Shaping a minibinder against FabZ

The binder covers a surface formed by an exposed strand edge, neighbouring helices and several loops on FabZ, the 3-hydroxyacyl-[acyl-carrier-protein] dehydratase of Zymomonas mobilis subsp. mobilis. All structures and outcomes here are computed predictions, not measurements.

Target sequence: MTETTEKVESIGPLDVKRVMAALPHRFPMLLVDRVETLIPGEKIVAIKAVTINEPFFTGHFPGNPIMPGVLIVEALAQAAGVLAIESLGLTGTGKLVYFMAINETKFRIPVEPGILLRLEVEFLQKRAKICKFKARALIEDKVAAETEFTAMIADPAN

Starting binder, 92 residues: SPEIKSRLELAKMAANQEGNPFASAILLALLADKAAELVKESGNPSEEDLKKAAEFKKISDDYSKKMREEVGMPDAELVYKVDGNTLTAELR

The starting binder, our first lead, lays a strand alongside target residues Met100 to Phe107, while its helices cover nearby side chains such as the target's Phe56, Val70 and Tyr98. Every mutation is made in the binder, on the current lead.

1. Q: What consequence does glutamate 9 to aspartate have for binding? A: Essentially none is predicted, and the current lead stays. In the first helix, Glu9 only grazes target Thr58, and the shorter aspartate keeps the charge but has no steady contact. There was probably little to lose.

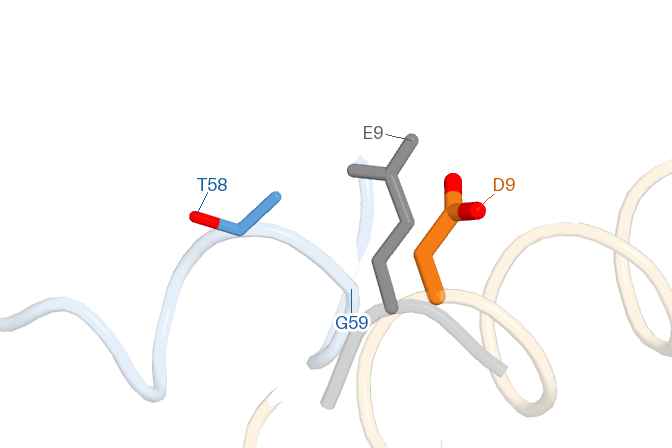
Glutamate 9 to aspartate near target Thr58 and Gly59, with the old side chain gray, the new one orange and target residues blue. These views use one predicted model apiece and draw its polar contacts as dashes; the description keeps to bonds found in a majority of the models.

2. Q: How should asparagine 20 to glutamate affect complex formation? A: It is predicted to be favoured, and this design becomes the current lead. This loop residue stays against target Phe99 but trades a backbone hydrogen bond to target His25 for one to target Glu74, which binder Ser24 now bonds too. Two glutamates would ordinarily repel, so the benefit may come from how the loop sits.

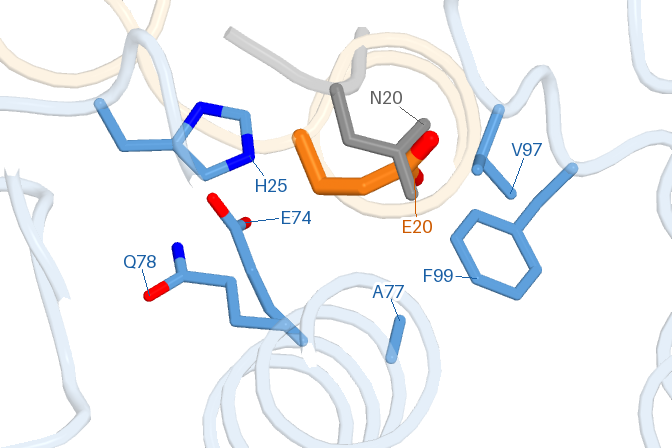
Asparagine 20 to glutamate, with target residues including His25, Glu74 and Phe99.

3. Q: Imagine changing only threonine 88 to tryptophan. How would affinity compare? A: Predicted affinity is lower, so threonine stays. On the pairing strand, Thr88 hydrogen-bonds to the backbone of target Glu104, whereas tryptophan leans on and bonds to target Asn103. A small polar side chain may suit this edge better.

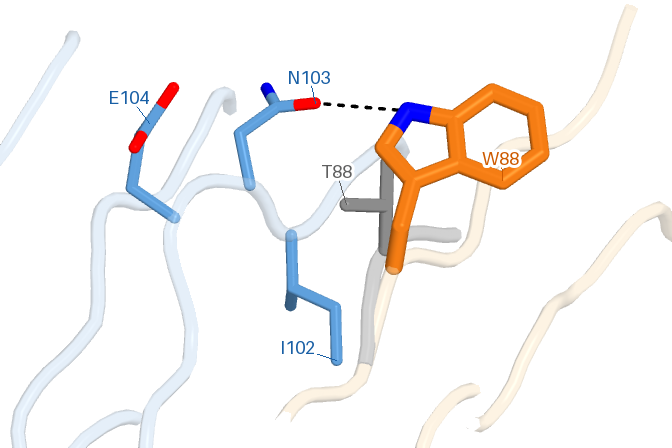
Threonine 88 to tryptophan beside target Ile102, Asn103 and Glu104.

4. Q: What happens if we go with leucine 30 to methionine? A: Modelled binding weakens, and we keep leucine. Its light touch on target Val70, from the second helix, disappears, as do the bonds from binder Glu20 and Ser24 to target Glu74. Branched leucine may position this helix better than flexible methionine.

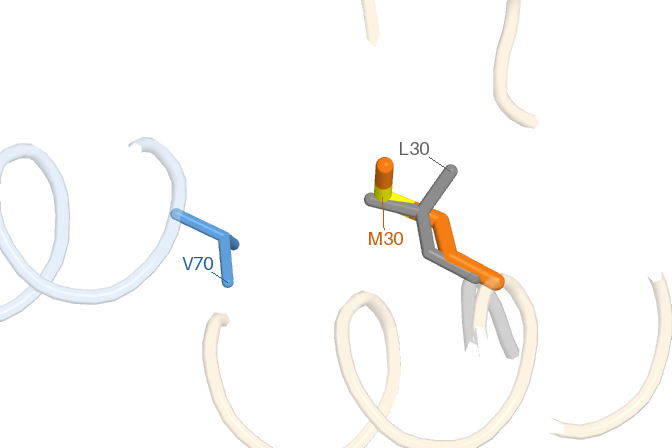
Leucine 30 to methionine near target Val70.

5. Q: Do glutamate 18 to valine and glutamate 70 to alanine together push affinity up or down? A: Down, by prediction, so neither is kept. Loop residue 18 loses its backbone hydrogen bond to target His25, while residue 70, in the third helix, skims the target either way. Binder Met73 also leaves target Met100. We cannot tell which mutation is responsible.

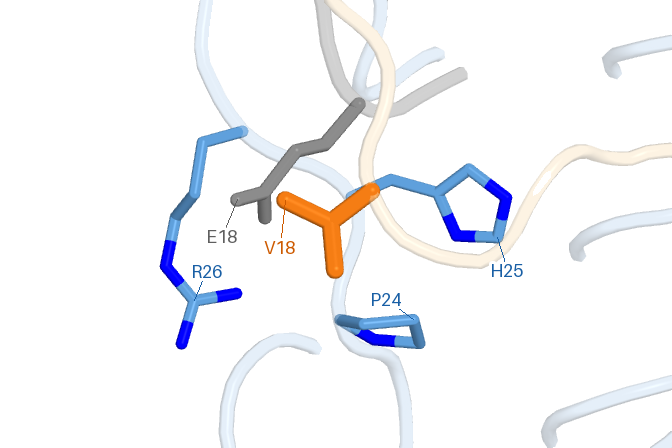
Glutamate 18 to valine beside target Pro24, His25 and Arg26.

6. Q: Does alanine 89 to glycine improve recognition of the target? A: No, predicted recognition is far worse, and alanine stays. The strand retains its backbone hydrogen bond with target Ile102, but neither residue 89 nor binder Ile26 now nestles against that isoleucine. Removing one methyl group probably opens a hydrophobic gap and may loosen the strand.

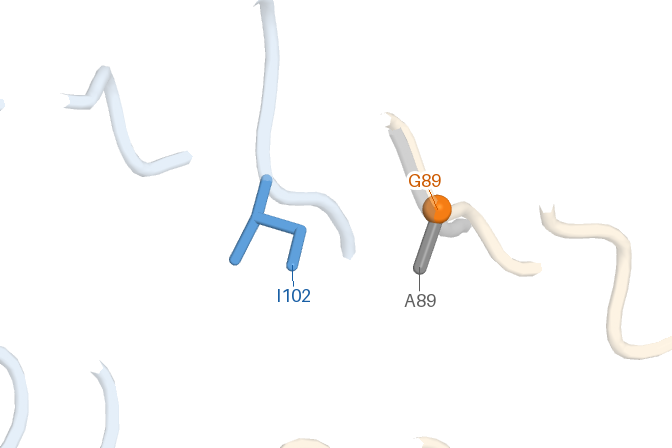
Alanine 89 to glycine beside target Ile102.

7. Q: What does phenylalanine 22 to histidine do to binding? A: Computed binding becomes weaker, so the current lead stands. From the second helix, Phe22 covers target Phe99, Met100, Ala101 and Ile102. Histidine merely brushes target His25, and the binder shifts position. The more polar ring seems ill suited to this hydrophobic stretch.

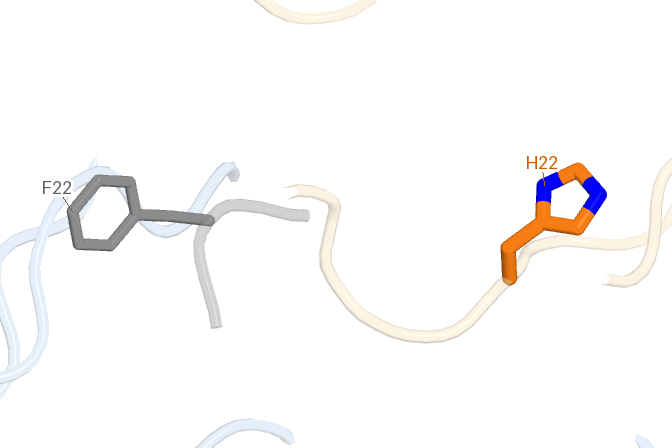
Phenylalanine 22 to histidine, with the old binder laid onto the new pose.

8. Q: What would you predict for complex formation with alanine 23 to isoleucine? A: It is predicted to be strongly favoured, making this the current lead. Still touching target Glu74, this second-helix residue now reaches target Val73, and binder Glu20 gains a hydrogen bond to target His25. The larger hydrophobic side chain probably fills spare room, outweighing the loss of binder Ser24's bond to target Glu74.

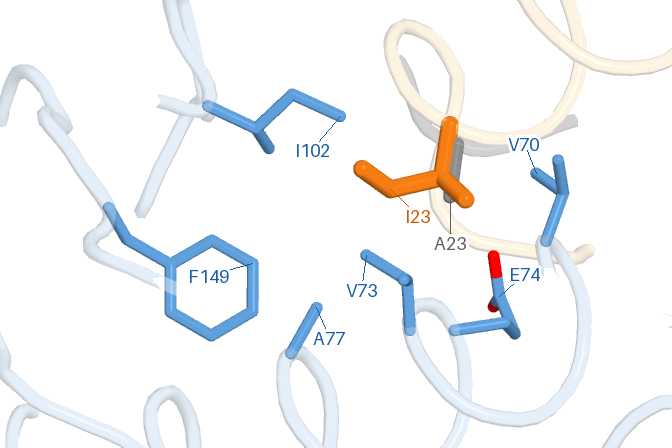
Alanine 23 to isoleucine, with target residues including Val70, Val73 and Glu74.

9. Q: Suppose a design differs only by serine 6 to leucine and glutamate 70 to phenylalanine. How does its affinity compare? A: It is predicted to be lower, and both are dropped. Phe70 settles against target Tyr98, but Leu6, in the first helix, cannot make serine's hydrogen bond to the backbone of target Gly59. Binder Glu20 also loses contacts with target His25 and Glu74. Either mutation could carry the cost.

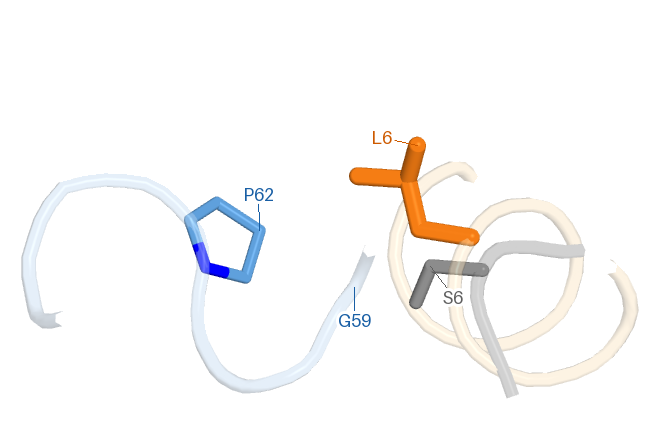
Serine 6 to leucine near target Gly59 and Pro62.

10. Q: What happens to binding with leucine 27 to lysine? A: It is expected to weaken, so leucine stays. In the second helix, Leu27 rests on target Val70 and Leu71. Lysine keeps only the former, and binder Ile23 parts from target Val73. A charge is probably costly on this nonpolar patch.

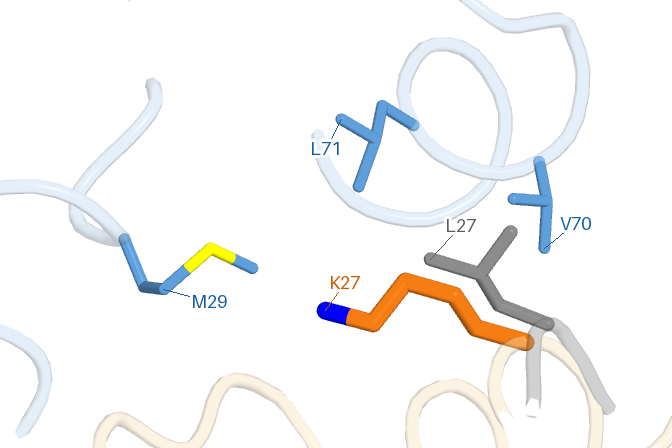
Leucine 27 to lysine near target Met29, Val70 and Leu71.

11. Q: Which way would you say valine 71 to tyrosine with threonine 88 to asparagine moves affinity? A: Up, in the prediction, and both enter the current lead. In the third helix, Tyr71 keeps valine's contact with target Tyr98, reaches target Phe99 and hydrogen-bonds to its backbone. Asn88 bonds to the backbone of target Glu104, which threonine was by now only grazing. Both plausibly help by satisfying backbone groups, though neither is tested alone.

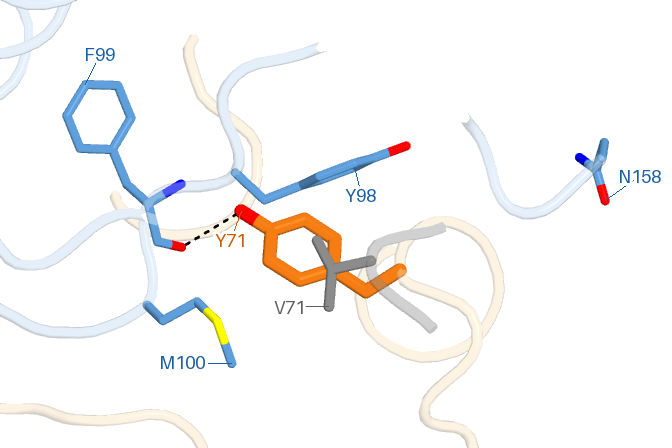
Valine 71 to tyrosine, with target residues including Tyr98, Phe99 and Met100.

12. Q: Do asparagine 85 to tyrosine and leucine 91 to tryptophan confer better recognition? A: No, modelled recognition worsens greatly, and neither is kept. Loop residue 85 goes from glancing contacts to a backbone hydrogen bond with target Phe107. Strand residue 91 keeps its backbone bond with target Met100 and adds packing there. These apparent gains do not explain the result.

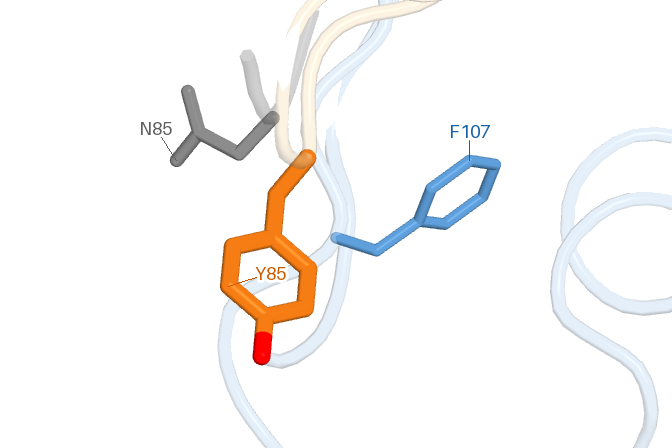
Asparagine 85 to tyrosine beside target Phe107.

13. Q: What follows for binding from glutamate 18 to lysine with phenylalanine 22 to leucine? A: Predicted binding is about unchanged, and the current lead stays. Lys18 gives up the backbone bond to target His25, while Leu22 covers target Phe99, Met100 and Ala101 as phenylalanine does. Set beside the histidine design, this suggests position 22 needs hydrophobicity more than a ring.

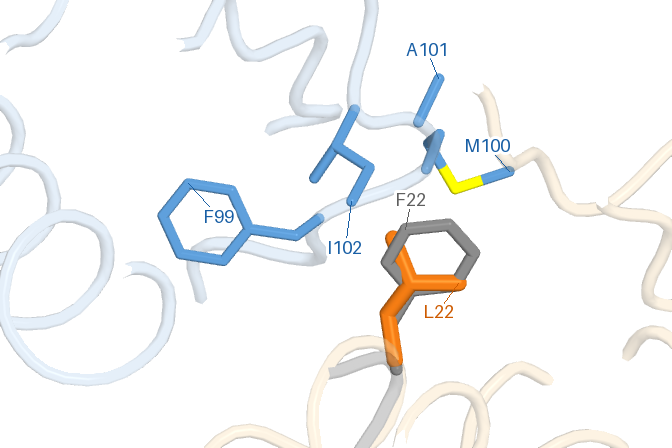
Phenylalanine 22 to leucine beside target Phe99 through Ile102.

14. Q: What do you expect of complex formation with serine 6 to glycine and glutamine 17 to glycine? A: It is predicted to be favoured, and this becomes the current lead. Residue 6 loses its bond to target Gly59, and loop residue 17 largely withdraws from target Pro28 and Met29. However, binder Met13 now meets target Pro28, and binder Tyr71 and Leu91 meet target Met100. The pair may let the binder settle closer.

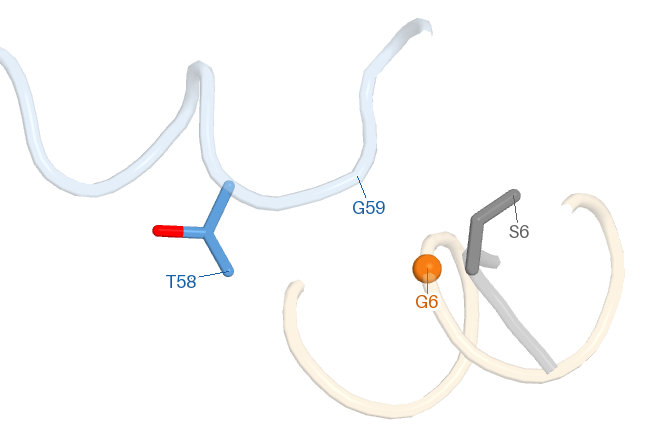
Serine 6 to glycine near target Thr58 and Gly59.

15. Q: Picture the binder with only phenylalanine 56 to isoleucine changed. How would affinity compare? A: Predicted affinity is comparable, and the mutation is not kept. Neither side chain at this third-helix position steadily touches the target, which probably explains the indifference.

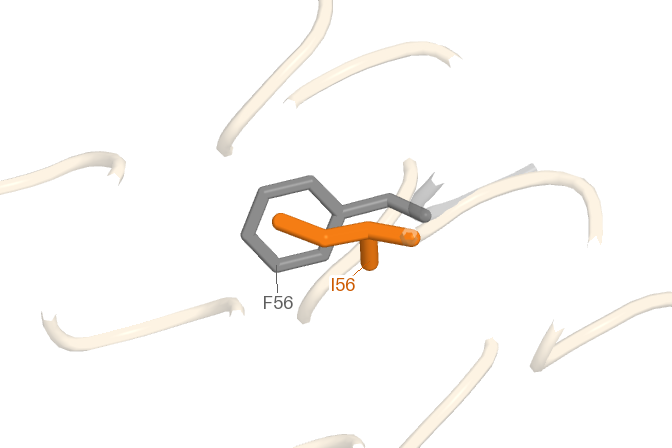
Phenylalanine 56 to isoleucine in the binder, with no target residue close enough to draw.

The best design overall is design 14, predicted to bind far better than the start. It carries serine 6 to glycine, glutamine 17 to glycine, asparagine 20 to glutamate, alanine 23 to isoleucine, valine 71 to tyrosine and threonine 88 to asparagine.

Final sequence: SPEIKGRLELAKMAANGEGEPFISAILLALLADKAAELVKESGNPSEEDLKKAAEFKKISDDYSKKMREEYGMPDAELVYKVDGNTLNAELR

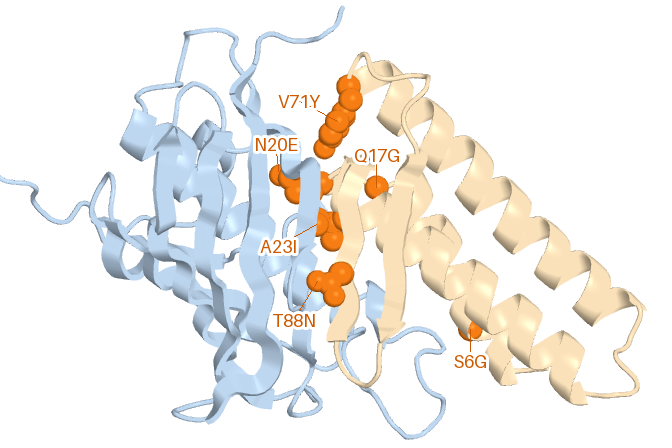
The final complex, with the target pale blue, the binder pale orange and side chains that differ from the start as orange spheres.

What, then, does this target want? The predictions favour a binder strand, residues 87 to 91, paired with the target's strand edge, with alanine at 89 against target Ile102 and a small polar residue at 88. They favour a hydrophobic face on the binder's second helix: phenylalanine or perhaps leucine at 22, isoleucine at 23, and leucine at 27 and 30. Glutamate suits binder position 20, while tyrosine at 71 and glycines at 6 and 17 have support only from paired mutations. The predictions argue against glycine at 89, tryptophan at 88, bulky aromatics at 85 and 91 together, and polar or charged side chains at 22 and 27.